# Minibinder variants against polyamine aminopropyltransferase

The target was polyamine aminopropyltransferase from Buchnera aphidicola subsp. Acyrthosiphon pisum.

Target sequence: MDHKKTWHEKLYCHLGQYFLIEKMLYKKKTPHHQVMIFKNSVFGKIMVIDDIVQTTERDEFIYHEMLTHVPIIAHGSIKSVLIIGGGDGGILREVCRYKMIENITMVEIDVNIIDLCKKYFPNHSNQAYQDSRLNLIIDDGLNFIKRTKEKFDLIISDSTDPIGCGKNLFRSEFYFNCKNHLEENGIFVAQNGVFFLQKNETILTYKNLKKYFYDTRFYQANVPTYYGGVMVFAWGTNNIEYRKNSLEKIQIRIKNTKLDFNYYNAKIHISSFYLPQYILNELNES

Starting minibinder sequence: MTFEEKMAQVRARLAPILQLTSQQVDNLFAELDDEVVALLKELVRKGEITQKQADANMTEFFRVLFAYLAAWVKEMRRRRKAAGLPPSPDG

The predicted pose of the binder on its target:
């Protein structure tokens, strides 16, 4: 094996993953990011942003299905959705599959990521950027949520956390503004990383969401290119009943959508909220 | 305690901010955030303010903290420049 054809992720101290580069397709800077796209026989095309794996052709469905279908099916009546980030289009694709959703707002800071994903990852969005319900806004997600006058039934956050001094204040302000722009019975969900490797960030998210939401939880999925998981998704709502739906009720809602899924199903929906004991211990939950 | 009384305490605790490290600033902000959130929740529970009023007060609280953060960042840049160091990625 020719070891000169590898790319190494250096996201964590003392731990990394590497991928064979079978063909480099793109490697350039945008005004916001360094972006690399290459082929791998196991994962298909892989996109790397700022030296961190962002998405692959072959495993993206796990992440995008779980971040979208869990809250939509739990709520049952989503009409308006805000997507923060998600420039690869995978969340947008899954949201657009619901005919009952009337308005979709998507805020992405880097239009070049959208354009690159349309070109190199066309199946991520599956033409969802052409959906007439979509209001696409090129802006910082925090700036948008502070200025908007709209409220949403669902807010899906697929963006990176702030860094530097004041990062925790920016994060608290973000969640506060998300809470204020949800309809009374709205749901907030967000990507929150691999718990085993990002414990402190996950606990901070939990503490911040508990300030603003009566029902604060994590749910989980196993995403291969995120070190196999457990990847956790943050969940916040002021309506506890959304987590008390019976298996039968979830199955009926799924059947009524007439949608097929590749990871998500009713039993996975419910079971994803049952976290491993080591996570429960860190959250001081039983 | 009223929100205005709490904000007077907040400003007093922020007064020495320029003498704090980045970690100390983050710790102080986290403490103040917890205290203000707890106060506003209690005032709503007692019926002394509405939720809408609590949200407006929380917005004002954030405005104050970000003003102090901006001052802190400006001073850290000034000290770094005065010491002949390149600009920090942290600001």
């Amino acid at each position: 094996m020719d070891h000169k054809k590898t790319w190494h992720e250096k996201l964590y101290c003392h731990l990394g993953q590497y991928f064979l580069i079978e063909k480099m397709l793109y490697k350039k800077k945008t005004p916001h990011h360094q972006v690399m796209i290459f082929k791998n026989s196991v994962f298909g095309k892989i996109m790397v942003i700022d030296d961190i794996v962002q998405t692959t052709e072959r495993d993206e469905f796990i992440y995008h299905e779980m971040l979208t279908h869990v809250p939509i099916i739990a709520h049952g009546s989503i009409k308006s959705v805000l997507i923060i980030g998600g420039g690869d289009g995978g969340i947008l694709r899954e949201v657009c599959r619901y005919k009952m959703i009337e308005n979709i707002t998507m805020v992405e800071i880097d239009v070049n990521i959208i354009d690159l994903c349309k070109k190199y990852f066309p199946n991520h969005s599956n033409q969802a950027y052409q959906d007439s319900r979509l209001n696409l806004i090129i802006d910082d997600g925090l700036n948008f949520i502070k200025r908007t006058k709209e409220k949403f039934d669902l807010i899906i956050s697929d963006s990176t956390d702030p860094i530097g001094c004041g990062k925790n204040l920016f994060r608290s302000e973000f969640y506060f503004n998300c809470k204020n722009h949800l309809e009374e019975n709205g749901i907030f969900v967000a990507q929150n990383g691999v718990f085993f490797l990002q414990k402190n960030e996950t606990i901070l998210t939990y503490k911040n969401l508990k300030k603003y939401f009566y029902d604060t939880r994590f749910y989980q999925a196993n995403v291969p290119t995120y070190y196999g998981g457990v990847m956790v998704f943050a969940w916040g709502t002021n309506n506890i009943e959304y987590r008390k739906n019976s298996l039968e009720k979830i199955q009926i809602r799924i059947k009524n959508t007439k949608l097929d899924f590749n990871y998500y199903n009713a039993k996975i929906h419910i079971s994803s909220f049952y976290l491993p004991q080591y996570i429960l211990n860190e959250l001081n939950e039983s | 305690m009223t929100f205005e009384e709490k904000m007077a305490q907040v400003r007093a605790r922020l007064a020495p901010i320029l003498q704090l490290t980045s970690q100390q600033v983050d710790n102080l902000f986290a403490e103040l955030d917890d205290e203000v959130v707890a106060l506003l929740k209690e005032l709503v529970r007692k019926g002394e303010i509405t939720q809408k009023q609590a949200d407006a007060n929380m917005t004002e609280f954030f405005r104050v903290l970000f003003a102090y953060l901006a001052a802190w960042v400006k001073e850290m840049r000034r000290r770094r420049k005065a010491a002949g160091l390149p600009p920090s990625p942290d600001g």

All structures, and whether each change favored or disfavored binding, were predicted by computation and were not checked experimentally.

## Helix 3 and position 40 of helix 2

The first mutant combined T59→I, F62→I and F66→M in helix 3 of the binder, and its predicted effect was strongly negative. In the starting design, binder F62 lay against target L169, S172, E173 and F176, binder F66 covered target L169, F170 and E173, and binder T59 only grazed target F176. The mutant could not be placed reliably on the target, so its contacts were unknown. Removing both aromatic rings may have been costly, but no single mutation could be blamed. The starting design was retained.

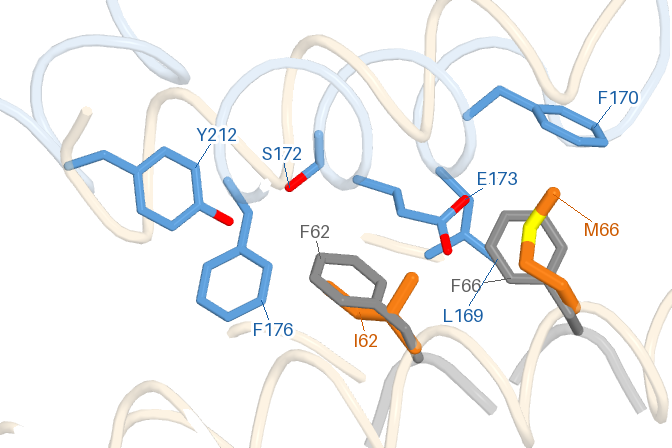
F62→I and F66→M overlaid on the earlier design's pose, with old side chains in gray, new ones in orange, and target L169, F170, S172, E173, F176 and Y212 in blue. The close-ups each come from a single predicted structure, whose polar contacts are dashed; the text goes by what most predictions agree on, which may be fewer bonds.

L40→N, in helix 2, was superior to the starting design by the score. Neither leucine nor the polar asparagine made a persistent contact with the target, so the interface offered no explanation. This mutant became the best design so far, and N40 was carried forward.

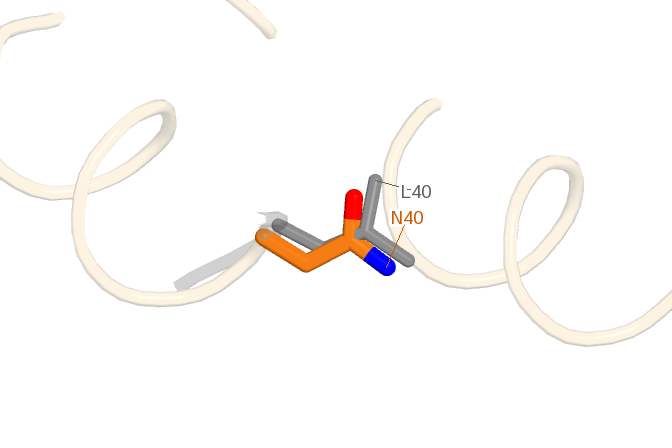
L40→N in the binder, with no target residue near enough to be drawn.

With F62→Q in helix 3, the binder was less likely to bind, by the model. The phenylalanine had spanned target L169, S172, E173 and F176, whereas glutamine reached only E173. As the sole mutation, it suggested that a flexible, polar side chain was a poor substitute for a broad ring covering the target's nonpolar L169 and F176. F62 was kept.

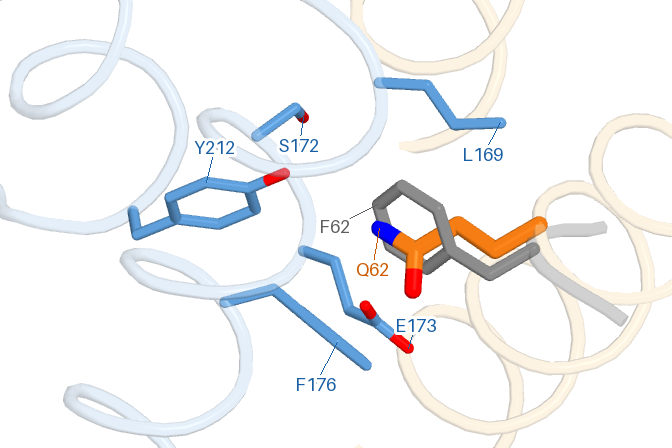
F62→Q beside target L169, S172, E173, F176 and Y212.

## Helices 2 and 3 around target F176 and K211

A mutant joining D34→E in helix 2 with F62→L and F66→L in helix 3 was predicted to destabilize the complex greatly. The salt bridge from binder D34 to target K211 disappeared, although glutamate carried the same charge. Binder L62 kept target E173 and F176 but lost L169 and S172, while binder L66 kept target L169 and F170 but lost E173. The hydrogen bond from binder D33 to target S172 was also lost. Conserving charge and hydrophobicity was apparently insufficient when shape changed, and none of the mutations was adopted.

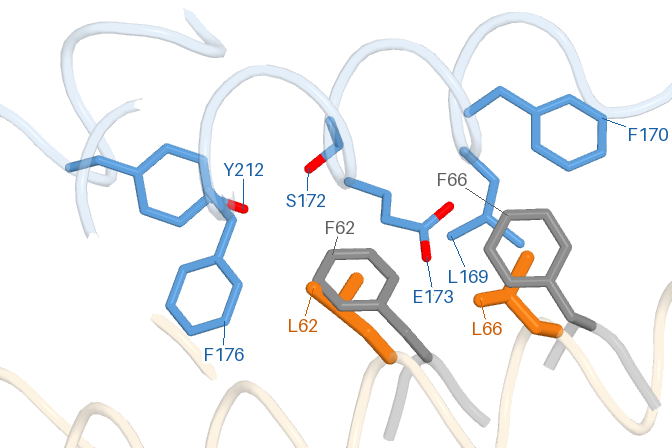
F62→L and F66→L with target L169, F170, S172, E173 and F176.

The combination of D34→E and K41→S in helix 2 with L65→F in helix 3 was far inferior, by the score, to the best design so far. Binder E34 again failed to pair with target K211. Binder K41 had rested against that lysine and hydrogen-bonded to the target backbone at K210 and K211, a distance serine was probably too short to span. Binder F65 met target L169, as leucine had. Elsewhere, binder F29 gained target N168 and S172, but binder D33 lost its bond to S172 and binder L69 left target C165. The individual costs could not be separated, and the mutant was set aside.

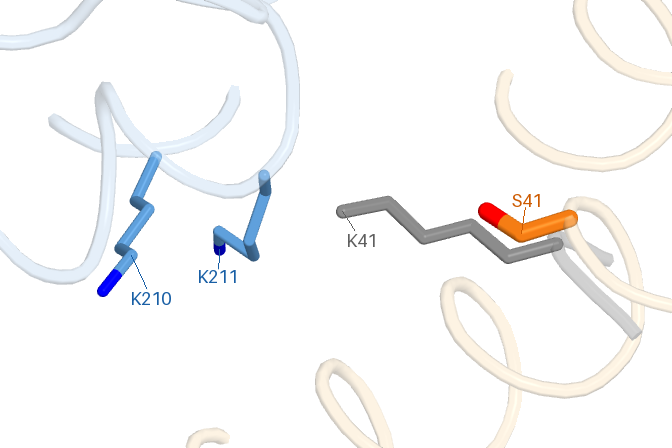
K41→S next to target K210 and K211.

For V37→L and K41→L in helix 2, together with F62→Y in helix 3, the predicted effect was negative. Binder L37 extended the valine's contact with target K211 to Y212. Binder Y62 preserved the phenylalanine's contacts and added a hydrogen bond to target Y212. Binder L41, however, had no amino group to offer the backbone of target K210 and K211, and lost contact. That loss may have outweighed the gains, although none of these mutations was examined alone. The best design so far was unchanged.

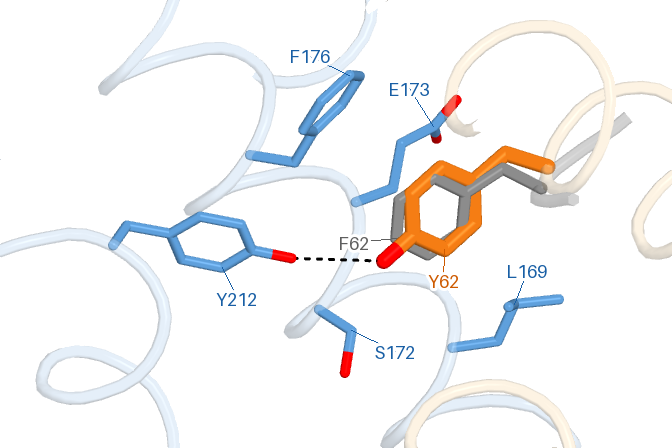
F62→Y among target L169, S172, E173, F176 and Y212.

Introducing D33→T and V37→W in helix 2 and D55→F in helix 3 made the design much less likely to bind, by the model. Binder D33 had formed a hydrogen bond to target S172 and a salt bridge with K211, whereas the uncharged threonine only brushed that surface. Binder W37 reached target F176, K211 and Y212 and bonded to the K211 backbone. Binder F55 stayed against target F176 and added N180, but gave up the aspartate's salt bridge with target K179. The added aromatic surface seemingly did not repay the lost charge pairs, and the mutations were dropped.

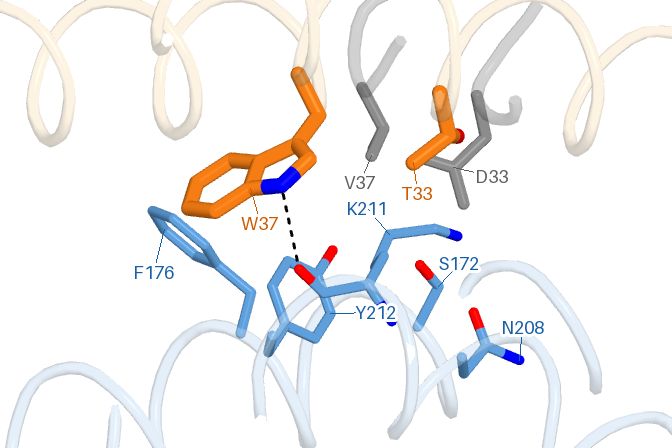
D33→T and V37→W with target S172, F176, N208, K211 and Y212.

## The target loop at C165 and the adjoining helix

D26→E and F29→L in helix 2, combined with V73→K in helix 3, were predicted to stabilize the complex. Binder D26 had hydrogen-bonded to the target backbone only at G166, while the longer glutamate reached G166, K167 and N168. Here the target's loop entered a helix, a place where exposed backbone amides commonly suit a carboxylate. Binder K73 lay against target C165 and bonded to its backbone, where valine had made no lasting contact. Binder L29 only skimmed target L169, on which the phenylalanine had rested.

Around these sites, binder D33 gained contact with target L169 and binder P89 with target I163, while binder S22 and L69 lost target C165 and G166, respectively. The new backbone bonds were a plausible source of the gain, but the credit belonged to the set. All three mutations joined N40 in the best design so far.

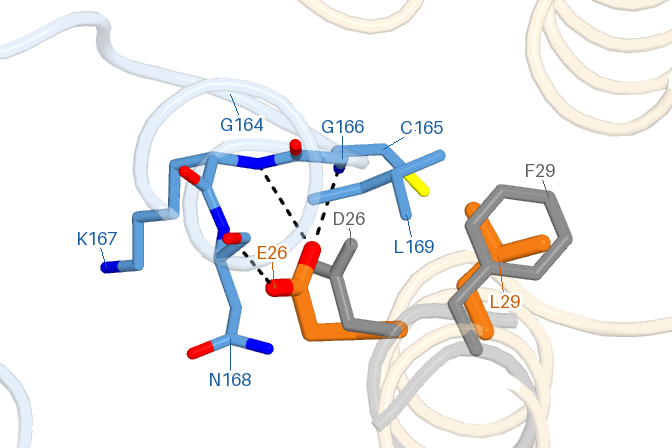
D26→E and F29→L along target G164, C165, G166, K167, N168 and L169.

L69→R, in helix 3, left the score essentially unchanged. Leucine had touched target C165, whereas arginine hydrogen-bonded to the C165 backbone and lay against target F170. Binder L29 gained contact with target L169, but binder K73 lost its hold on C165. One basic side chain thus appeared to replace another at the loop without net benefit, and L69 was retained.

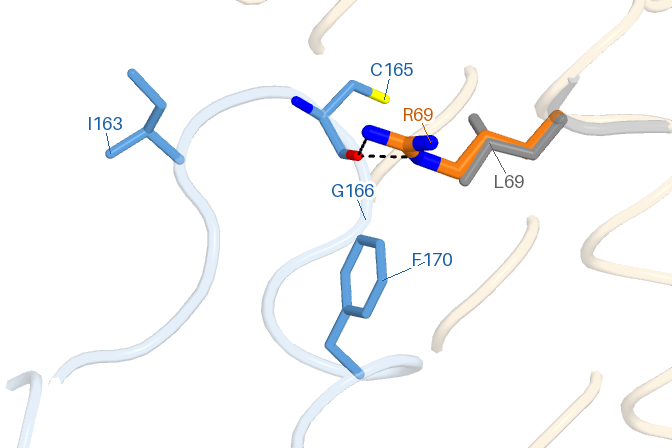
L69→R near target I163, C165, G166 and F170.

The mutant carrying D33→E in helix 2, F62→I in helix 3 and D90→S in the binder's terminal loop had a strongly negative predicted effect. Binder E33 kept its bonds to target S172 and K211 and added one to Y212, but left L169. Binder I62 lost target L169 and S172, as leucine and glutamine had at this position. Binder S90 touched target G164 in place of the aspartate's bond to the C165 backbone.

Despite some new contacts with the target loop, binder D34 also lost its salt bridge, and binder E26 and K41 lost their backbone bonds to target N168 and K211, respectively. The result fitted a need for the ring at position 62 without isolating it, and the mutant was not kept.

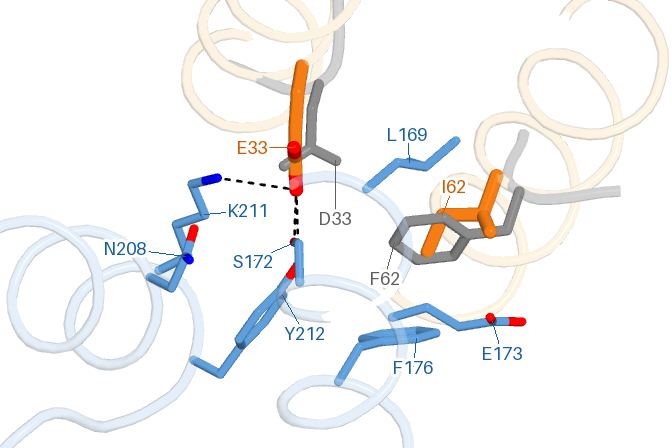
D33→E and F62→I with target L169, S172, E173, F176, K211 and Y212.

A30→Q in helix 2, with R63→D and L65→A in helix 3, gave a design about as likely to bind, by the model, as the best design so far. Binder position 30 remained at the margin of target N168, with glutamine also grazing target L204, and position 63 had no stable contact with either charge. Binder A65 largely withdrew from target L169, but binder L29 and F61 gained contact there, which may have compensated. The mutations were not carried forward.

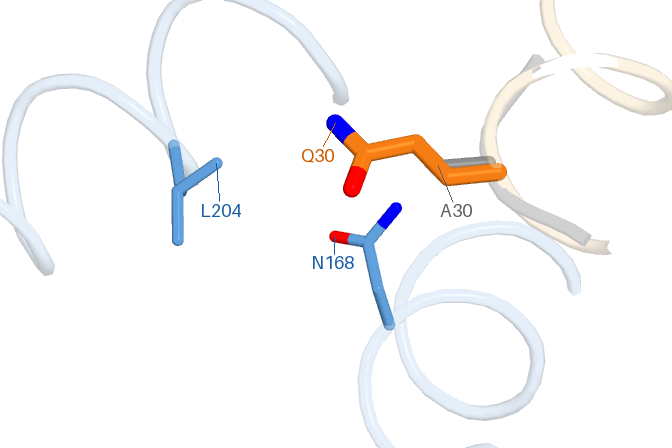
A30→Q beside target N168 and L204.

Within helix 3, the combination of F61→P, L69→K and K73→F was inferior by the score. Binder F73 lost the lysine's contact and backbone bond with target C165. Binder K69 shifted from C165 to target G166 and, unlike the earlier arginine, supplied no replacement bond. Proline removed the faint contact of binder F61 with target L169 and may also have strained the helix. Binder P89 lost target I163, while binder V37 and D55 gained target Y212 and N180, respectively. A looser hold on the loop was one possible cause, and the mutant was discarded.

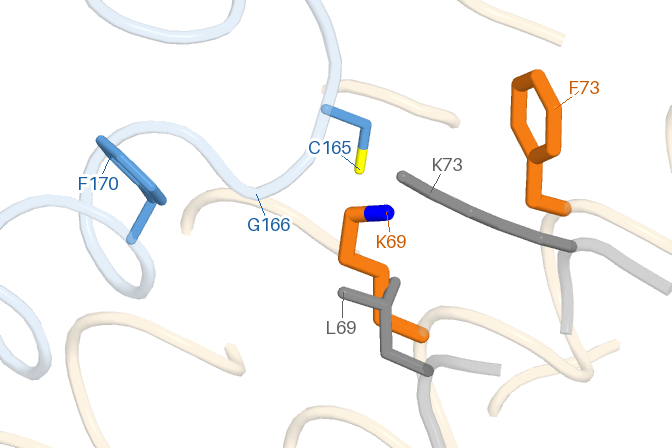
L69→K and K73→F near target C165, G166 and F170.

The charge reversal E26→K, in helix 2, had a roughly neutral predicted effect. Lysine rested against target C165 and gave up the glutamate's backbone bonds to target G166, K167 and N168. Binder L69 and K73 also lost C165, while binder D90 gained target G164. The contacts did not explain why these losses were tolerated, and the result cautioned against crediting glutamate alone for the earlier gain. E26 stayed in place.

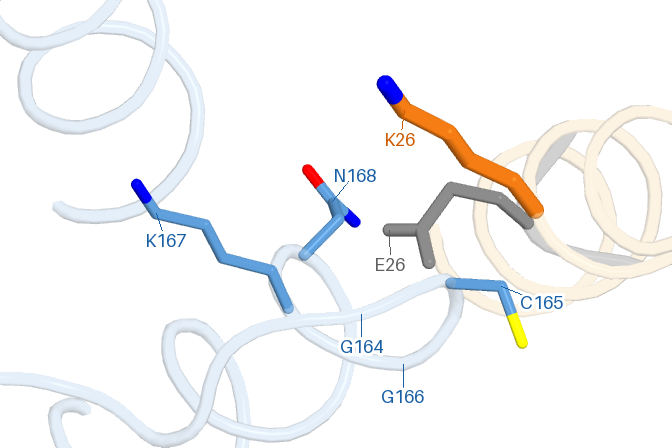
E26→K along target G164, C165, G166, K167 and N168.

## The target helix from N168 to E173

F66→M, in helix 3, was predicted neither to stabilize nor to destabilize the complex appreciably. Methionine met target L169, F170 and E173 just as phenylalanine had, suggesting that a flexible nonpolar chain could serve here. Although the background differed, this pointed toward the other mutations, or their combination with this one, as the source of the first mutant's decline. F66 was retained.

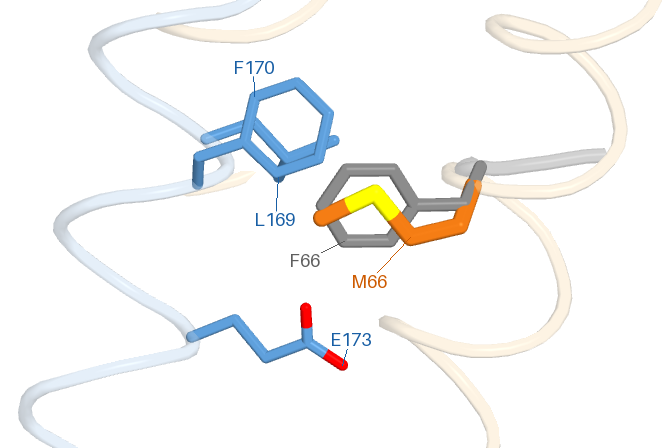
F66→M against target L169, F170 and E173.

By the score, A30→S in helix 2 was about level with the best design so far. The serine hydroxyl formed a hydrogen bond to target N168, which alanine had scarcely reached. A bond at the edge of an interface competes with water, which may explain why it brought no evident benefit. A30 was kept.

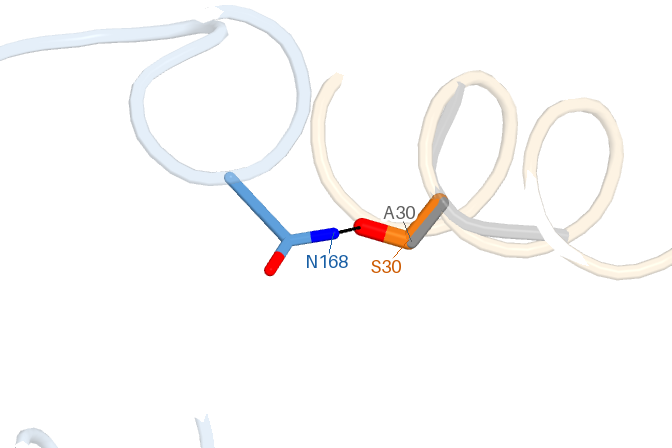
A30→S next to target N168.

With F66→L in helix 3, the modelled likelihood of binding hardly moved. Leucine maintained contact with target L169 and F170 but lost E173, implying that the nonpolar contacts were sufficient at this position. The large decline seen earlier with D34→E, F62→L and F66→L was therefore unlikely to have come from F66→L alone. The mutation was not adopted.

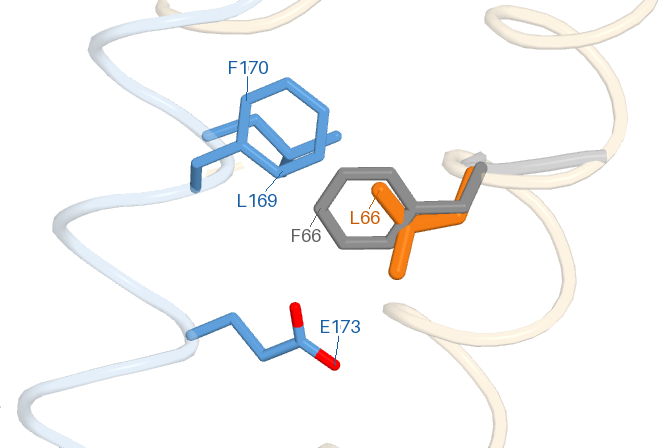
F66→L against target L169, F170 and E173.

## The interface as a whole

The best design overall carried D26→E, F29→L, L40→N and V73→K. It was far superior to the starting design by the score, and its interface was predicted with confidence.

Final sequence: MTFEEKMAQVRARLAPILQLTSQQVENLLAELDDEVVALNKELVRKGEITQKQADANMTEFFRVLFAYLAAWKKEMRRRRKAAGLPPSPDG

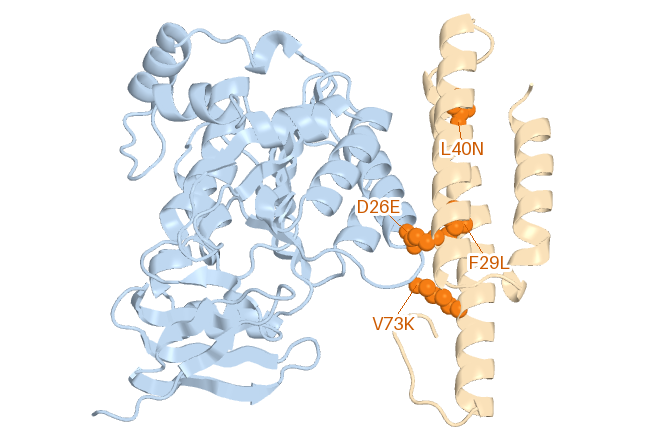
The whole final complex, with the target in pale blue, the binder in pale orange and the side chains that differ from the start as orange spheres.

The predictions most clearly favored phenylalanine at binder position 62, spanning target L169, S172, E173 and F176. Every mutant that replaced it fared worse, although only glutamine was tested alone and tyrosine preserved the contacts. Binder position 66 accepted phenylalanine, methionine or leucine against target L169 and F170, and positions 30, 63 and 65 also tolerated change.

Around this nonpolar center, the favored designs kept binder D33 and D34 paired with target K211, binder D55 paired with target K179, and binder K41 bonded to the target backbone at K210 and K211, though this evidence came entirely from combined mutations. At the target loop, the predictions favored E26, L29 and K73 as a set, with long polar side chains reaching the backbone, but also allowed lysine at 26 or arginine at 69. Away from the interface, they preferred asparagine to leucine at 40. They disfavored designs that removed the ring at 62, lengthened the aspartates at 33 or 34, replaced K41, or traded salt bridges for hydrophobic bulk.